The binder, an antibody Fv, covered a mostly helical face of an archaeal tetratricopeptide repeat protein, where small hydrophobic residues and tyrosines lay between charged side chains.

Target: MEQENHPLDGDLELKAREARVYVIAGEGYLKERWYSQADSCFYNALLLQPDNLDANLGIGQIHLESRAYAKAAERFQKALDLNPEHTRAQKCYTLAMELNAESKDDHTSSIRRIYEADVSEKTVN

Starting Fv: VH: QVQLLESGAVLARPGTSVKISCKASGFIYRGDQVHWVKQRPGQGLEWIGGNNLDSGETMYDPKFQGRVTITADTSTSTVFMELSSLRSEDTAVYYCARLPLFSLQYWGQGTLVTVSS VL: DIQMTQSPSSLSASVGDRVTITCKASQDVSNYLSWYQQKPEKAPKSLIYYASYLADGVPSRFSGSGSGTDYTLTISSLQPEDFATYYCLQTGPGSWTFGGGTKVEIK

Structure prediction before any mutation:
């Protein structure tokens, strides 16, 4: 197919399929705490699908684990704009806002537990 | 449309160096990488190394470490591979290839390097 | 370094045959595995990325499968244009490794 701007413009199914590969790979990197690689994957997913909920969740999680709490809250808010009833996004948004106000260092294990529970649920076939 | 255009064939003498170019066109993704692949006549594909166009990070197969230098000029979207101390076994076609989706999706046409005494 | 063992190194097949080519990694490559087709004097062409995803424009008779260390390329019904050499490549973190190649020839 001929594309004028982005290589995949006009093929929504191909974009969705490729964005999904980037999300899956990004979540794999994030599980192993390869933050730079995970970040690149999620941003490439957003390049293909600007409203990709899972990519916003992934970037939010990276920001949480990097203690960039305001930026994490922004990403979880974008996920909530897409699905207001998303349970993990609600929990992570609340946590990010609380940590932003308090700037405490002892919440790392809680942040990781929420992520790992969500990832385990999504990988069940 | 994504295209990779490599420089022309080279005839070189043993002990000298060669520098090949690969000009990329089309959209560049975050973490975009250009990689170099060697193929000797009648032989398989062999990865040489690559360059991450965002970070500037390079990586080399240990077999080529010390003889290969991969560089990039982002203002011209061109990647270079320089191979030094040429030997007869360096006679090969050298491909550049571009990564998205964890694979070499786009390939240059190949540059034949002939090393003869 | 990850070793990639590709099998078989060559095979003979007839049009219409089902062809299976395997790559085995010395350690888990986490689906960072791709497949390529190469015809004589031409650049390789991407067939499969991320273990099982079909590259754009590639016929559906090609499929990829596997996980961990064991990966397979399958051609469900071989066509005349499929006689070529096939390679796998692992693209995980660190150095990358091609398989040795599989030449598919007309029986």
């Amino acid at each position: 197919m001929e594309q004028e701007n982005h290589p995949l413009d006009g093929d929504l199914e191909l974009k969705a399929r490729e964005a999904r590969v980037y999300v899956i790979a990004g979540e794999g990197y994030l599980k192993e705490r390869w933050y730079s690689q995970a970040d690149s994957c999620f941003y490439n997913a957003l390049l293909l699908q600007p409203d990709n909920l899972d990519a916003n969740l992934g970037i939010g999680q990276i920001h949480l684990e990097s203690r960039a709490y305001a930026k994490a809250a922004e990403r979880f808010q974008k996920a909530l704009d897409l699905n207001p009833e998303h349970t993990r996004a609600q929990k992570c948004y609340t946590l990010a806002m609380e940590l932003n106000a308090e700037s405490k260092d002892d919440h790392t294990s809680s942040i990781r537990r929420i992520y790992e529970a969500d990832v385990s649920e999504k990988t069940v076939n | 449309q994504v295209q990779l255009l490599e420089s022309g064939a080279v005839l070189a003498r043993p002990g000298t160096s060669v520098k090949i170019s690969c000009k990329a066109s089309g959209f560049i993704y975050r973490g975009d990488q250009v990689h170099w692949v060697k193929q000797r006549p009648g032989q398989g594909l062999e990865w040489i190394g690559g360059n991450n166009l965002d970070s500037g990070e390079t990586m080399y197969d240990p077999k080529f470490q010390g003889r290969v230098t991969i560089t990039a000029d982002t203002s011209t979207s061109t990647v270079f591979m320089e191979l030094s101390s040429l030997r007869s076994e360096d006679t090969a076609v050298y491909y550049c290839a571009r990564l998205p989706l964890f694979s070499l999706q786009y390939w240059g046409q190949g540059t034949l390097v002939t090393v003869s005494s | 370094d990850i070793q990639m063992t590709q099998s078989p190194s060559s095979l003979s097949a007839s049009v219409g045959d089902r062809v299976t080519i395997t790559c085995k990694a010395s350690q888990d490559v986490s689906n960072y595995l791709s497949w390529y087709q190469q015809k004589p004097e031409k650049a390789p062409k991407s067939l499969i990325y991320y273990a099982s995803y079909l590259a754009d424009g590639v016929p559906s008779r090609f499929s990829g499968s596997g996980s961990g260390t064991d990966y397979t390329l399958t051609i469900s019904s071989l066509q005349p244009e499929d006689f070529a050499t096939y390679y796998c490549l692992q693209t995980g973190p660190g150095s990358w490794t091609f398989g040795g190649g599989t030449k598919v020839e007309i029986k």

Numbering runs sequentially along each chain. Nothing was measured in the lab: the structures were modelled, and every outcome was called from the computed interface.

At the start, heavy L101 and F102 in CDR-H3 sat against the helix carrying target V21, Y22 and A25, with light-chain tyrosines alongside. Heavy Y29 and R30 in CDR-H1 reached the neighbouring helix around target N44.

## Design 1

Heavy Y29L, heavy F102W and light P93M went in together. Heavy Y29 had rested on target N44, heavy F102 on target V21, Y22, A25 and C41, and light P93 had grazed target Y29. The mutations shifted predicted binding sharply for the worse. No reliable pose emerged; tryptophan may have been too bulky, but its effect could not be separated from the others.

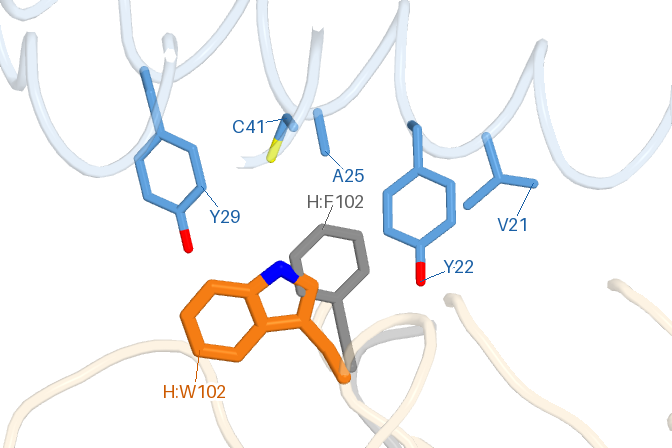
Heavy F102W laid onto the earlier pose near target V21, Y22, A25, Y29 and C41, with the old side chain gray, the new one orange and the target's residues blue. In every panel, a dashed line is a polar contact in that particular model; the description keeps to bonds found in a majority of the models.

## Design 2

Heavy L101V shortened a leucine that lay against target E18 and Y22 and made a backbone hydrogen bond to Y22. The variant was predicted to be a much weaker binder than the starting Fv, still the best design so far. The model could not place it confidently. Valine, shorter and branched nearer the backbone, probably could not reproduce leucine's fit.

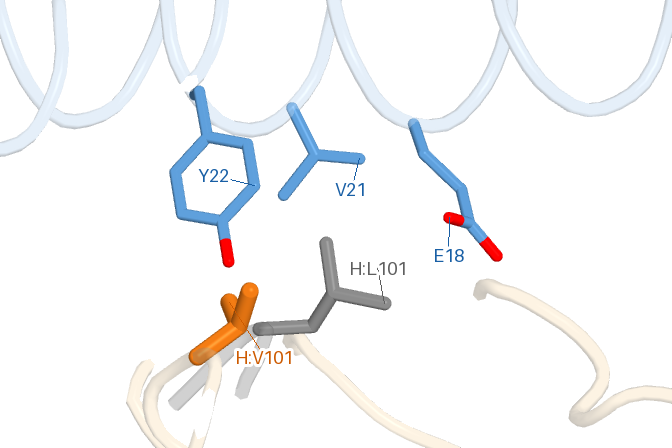
Heavy L101V laid onto the earlier pose beside target E18, V21 and Y22.

## Design 3

Heavy P100A replaced a CDR-H3 proline that only brushed target Y22. The modelled grip tightened, making this the best design so far. Alanine touched Y22 just as lightly, so the contacts did not explain the gain; removing the ring may have let the loop settle better.

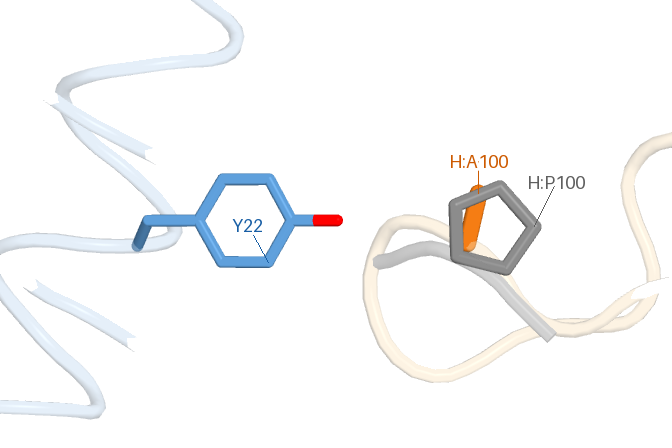
Heavy P100A next to target Y22.

## Design 4

Heavy F102P removed the aromatic ring lying across target V21, Y22, A25 and C41. With it introduced, predicted affinity fell steeply, and the mutation was dropped. There was no dependable pose to inspect, but in this background the Fv apparently had nothing to compensate for the lost packing.

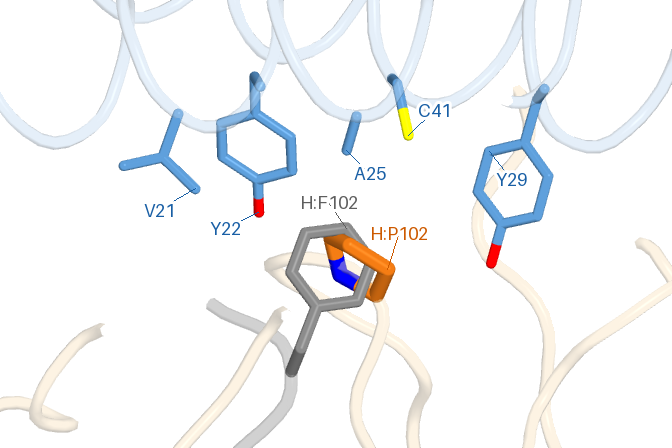
Heavy F102P with target V21, Y22, A25, Y29 and C41.

## Design 5

This design combined heavy I28L, Y29F and L101V with light Y49L. Heavy I28 had contacted target H6, P7 and L47; heavy Y29, target N44, L47 and L48; heavy L101, target E18 and Y22; and light Y49, in the framework, target V21. Computed binding shifted strongly and unfavorably against the best design so far. The placement was again uncertain. Heavy L101V, already damaging alone, was the likeliest suspect.

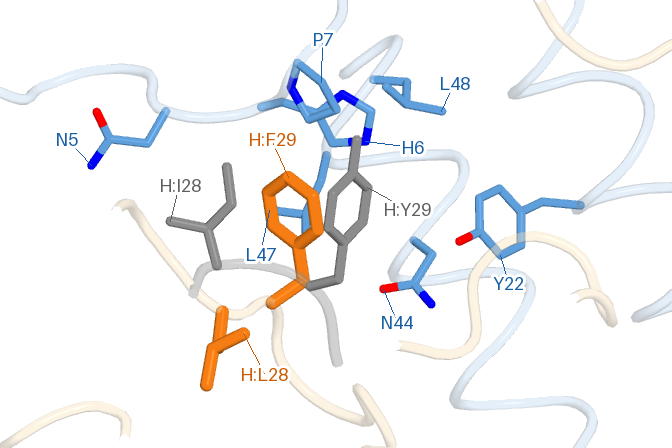
Heavy Y29F and I28L near target H6, P7, Y22, N44, L47 and L48.

## Design 6

Heavy L99F, light S30K and light W96A changed three loop residues with no consistent target contact. The variant was a stronger predicted binder and became the best design so far. The pose moved, and light K30 in CDR-L1 formed a salt bridge with target E32. That charge pairing plausibly helped, although heavy F99 and light A96, still without steady contacts, could have reshaped the loops.

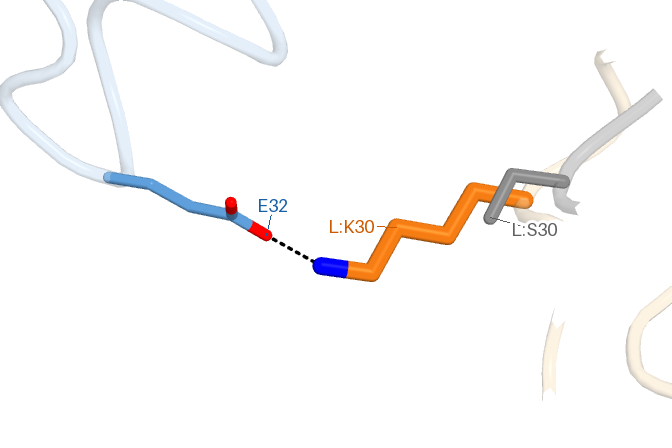
Light S30K and target E32.

## Design 7

Heavy Q105K came with light Y32F, G92L and S95P. Of the old residues only light Y32 had engaged the target steadily, packing against and hydrogen-bonding to its Y29. The predicted grip tightened, and all four mutations were carried forward.

Heavy K105 paired with target E18, light F32 lay on target A25 and Y29, and light P93 gained packing on that same tyrosine. Light L92 and P95 made no lasting contact. The added salt bridge and nonpolar packing were both reasonable explanations, but neither was isolated here.

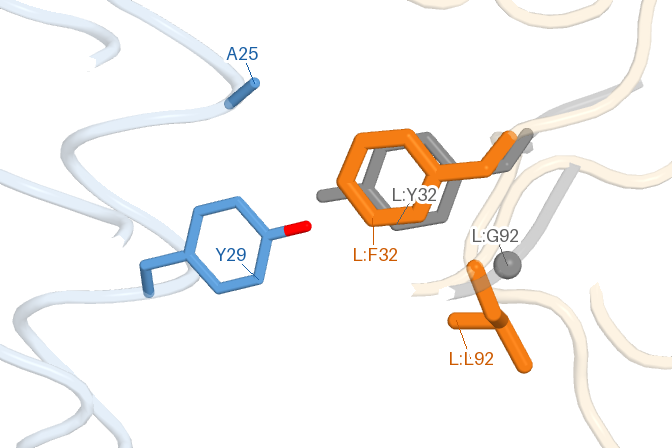
Light Y32F and G92L with target A25 and Y29.

## Design 8

Heavy Y29V trimmed a ring that rested on target L47 and L48. Predicted affinity held about steady, and the best design so far kept its tyrosine. Valine scarcely reached L47, suggesting that this packing contributed little in that pose.

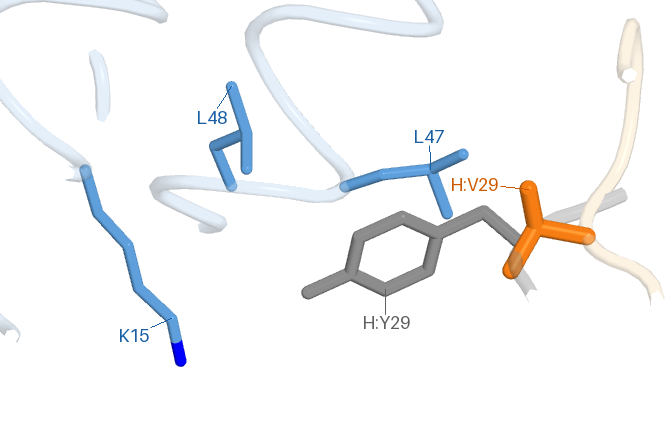
Heavy Y29V with target K15, L47 and L48.

## Design 9

Light F32A, L54Y and D56E were combined. Light F32 had covered target A25 and Y29, while in CDR-L2, L54 had skimmed target R17 and D56 had leaned on target L14. The set shifted modelled binding very unfavorably and was discarded.

In the altered pose, light Y54 met target H6 and made a backbone hydrogen bond to target R17, and light E56 reached target L8. However, light A32 lost its hold, heavy F102 left target Y22, and light P93 left target Y29. New peripheral contacts probably could not replace the central packing.

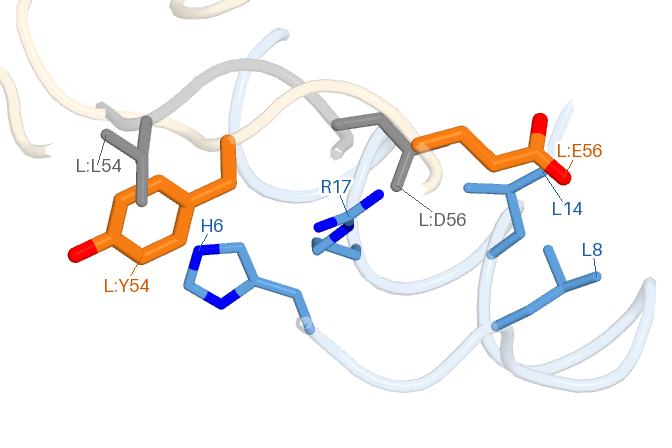
Light L54Y and D56E with target H6, L8, L14 and R17.

## Design 10

Heavy F102P was tried again, now with the mutations of designs 6 and 7 in place; the phenylalanine still contacted target V21, Y22, A25 and C41. The variant was predicted to bind more strongly and took over as the best design so far.

The Fv repositioned, setting heavy P102 on target A25 and Y29. Heavy L101 gave up target E18 and Y22, hydrogen bond included, for target Y29. Heavy Y29 picked up target Y22, and heavy R30 gained target S40. The contrast with design 4 suggests that the intervening mutations, perhaps through their salt bridges, supported a pose in which compact proline fitted.

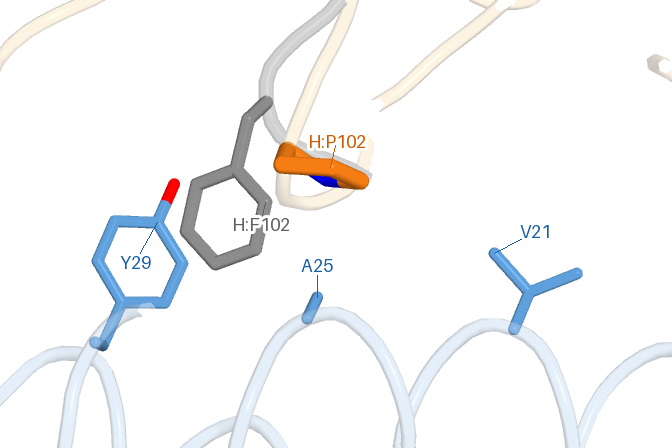
Heavy F102P, with the old binder laid onto the new pose, beside target V21, A25 and Y29.

## Design 11

Heavy Y29N and R30L accompanied light K30R and Y53V. Heavy Y29 had spanned target Y22, N44, L47 and L48. Heavy R30 had a salt bridge to target D39, packing on S40 and Y43, and a backbone hydrogen bond to N44. Light K30 had paired with target E32, and light Y53 had touched target I24. The computed grip loosened greatly, so none was kept.

Both light-chain replacements retained their partners, but heavy N29 held only target N44 and heavy L30 disengaged. As the pose shifted, light P93 gained target Q37, while heavy F27 lost target P7 and L47 and heavy P102 lost target Y29. The damage most likely began in CDR-H1.

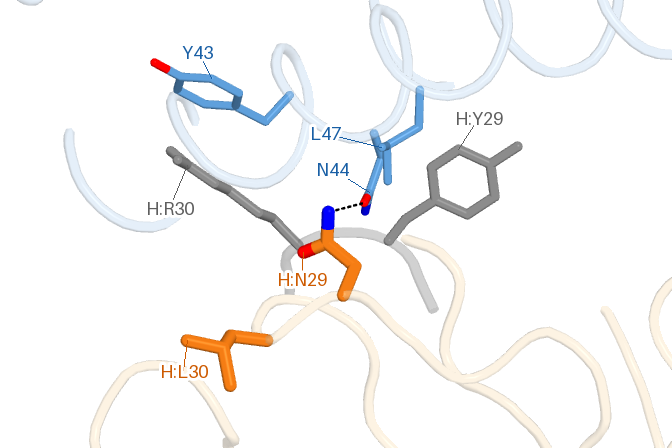
Heavy Y29N and R30L, with the old binder laid onto the new pose, near target Y43, N44 and L47.

## Design 12

Light F32Y restored a hydroxyl to the ring nestled against target G28, Y29 and W34. Predicted affinity fell, and phenylalanine stayed. Tyrosine still packed on Y29 and W34 and added hydrogen bonding to the target backbone at G28 and Y29. Those bonds may not have repaid the cost of taking a hydroxyl out of water.

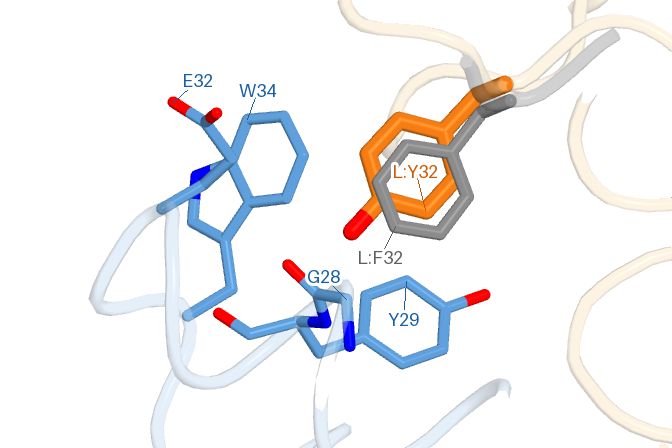
Light F32Y among target G28, Y29, E32 and W34.

## Design 13

Heavy Y29F and F99T were joined by the reversions light K30S and A96W. Heavy Y29 had contacted target Y22, N44, L47 and L48, and heavy F99 had grazed target Y29. Light K30 had bridged to target E32, while light A96 had no stable contact. Together they shifted predicted binding far below the best design so far.

Heavy F29 kept the tyrosine's partners and added target P7, and light P93 gained target Y29. Light S30 still touched target E32 but could not form the salt bridge, the clearest loss. Heavy T99 and light W96 made no steady contact, though indirect effects were possible.

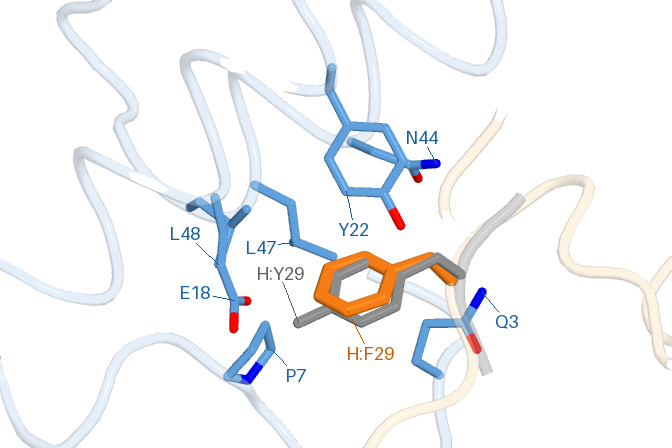
Heavy Y29F with target P7, Y22, N44, L47 and L48.

## Design 14

Heavy R30N was combined with light Y49I, L92V and P93W. Heavy R30 had engaged target D39, S40, Y43 and N44; light Y49, target V21; and light L92 and P93, target W34. The variant was a weaker predicted binder than the best design so far.

Heavy N30 kept target S40 and hydrogen-bonded to N44, but lost the D39 salt bridge and Y43. Light V92 stayed on target W34, whereas light W93 disengaged and light I49 hardly reached target V21. Heavy Y29 also lost target L47. Several losses probably added up.

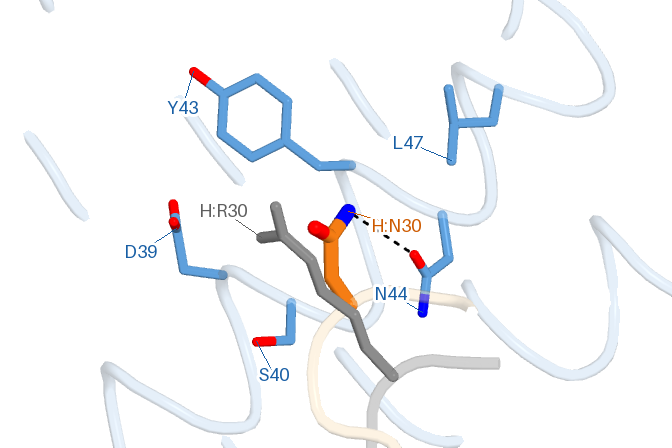
Heavy R30N with target D39, S40, Y43, N44 and L47.

## The resulting Fv

Design 10 was the best overall, with a confidently modelled interface and much stronger predicted binding than the start. It carried heavy L99F, P100A, F102P and Q105K, and light S30K, Y32F, G92L, S95P and W96A.

Final Fv: VH: QVQLLESGAVLARPGTSVKISCKASGFIYRGDQVHWVKQRPGQGLEWIGGNNLDSGETMYDPKFQGRVTITADTSTSTVFMELSSLRSEDTAVYYCARFALPSLKYWGQGTLVTVSS VL: DIQMTQSPSSLSASVGDRVTITCKASQDVKNFLSWYQQKPEKAPKSLIYYASYLADGVPSRFSGSGSGTDYTLTISSLQPEDFATYYCLQTLPGPATFGGGTKVEIK

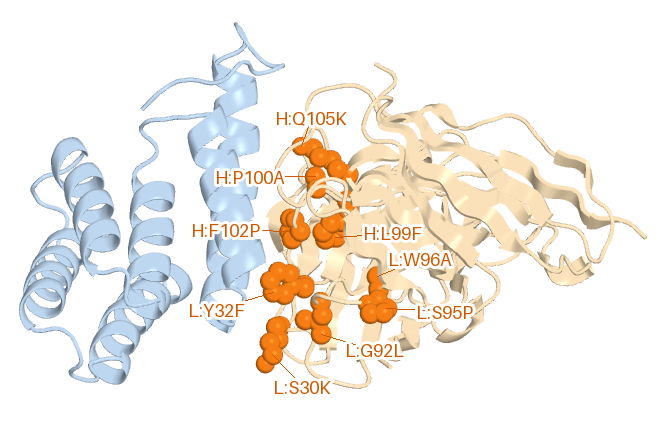
The final complex, with the target pale blue, the binder pale orange and side chains that differ from the start as orange spheres.

## What this target wants

The predictions favored a nonpolar centre over target A25, G28, Y29, W34 and C41: leucine at heavy 101, phenylalanine at light 32, and leucine and proline at light 92 and 93. Proline suited heavy 102 only once the surrounding mutations were present, and alanine was preferred to proline at heavy 100.

Around that centre they favored complementary charges: heavy R30 for target D39, heavy K105 for target E18, light K30 for target E32, and light D56 for target R17. These positions were only changed in groups, so their individual worth remained uncertain. Light Y49, Y50 and Y53 covered target V21 and I24. An aromatic ring at heavy 29 spanned target Y22, L47 and L48, although valine was tolerated in an earlier pose.

The predictions argued against valine at heavy 101 and, in the final pose, a hydroxyl on light 32. Less conclusively, they also disfavored removing that light-chain ring or the positive charge at position 30 of either chain.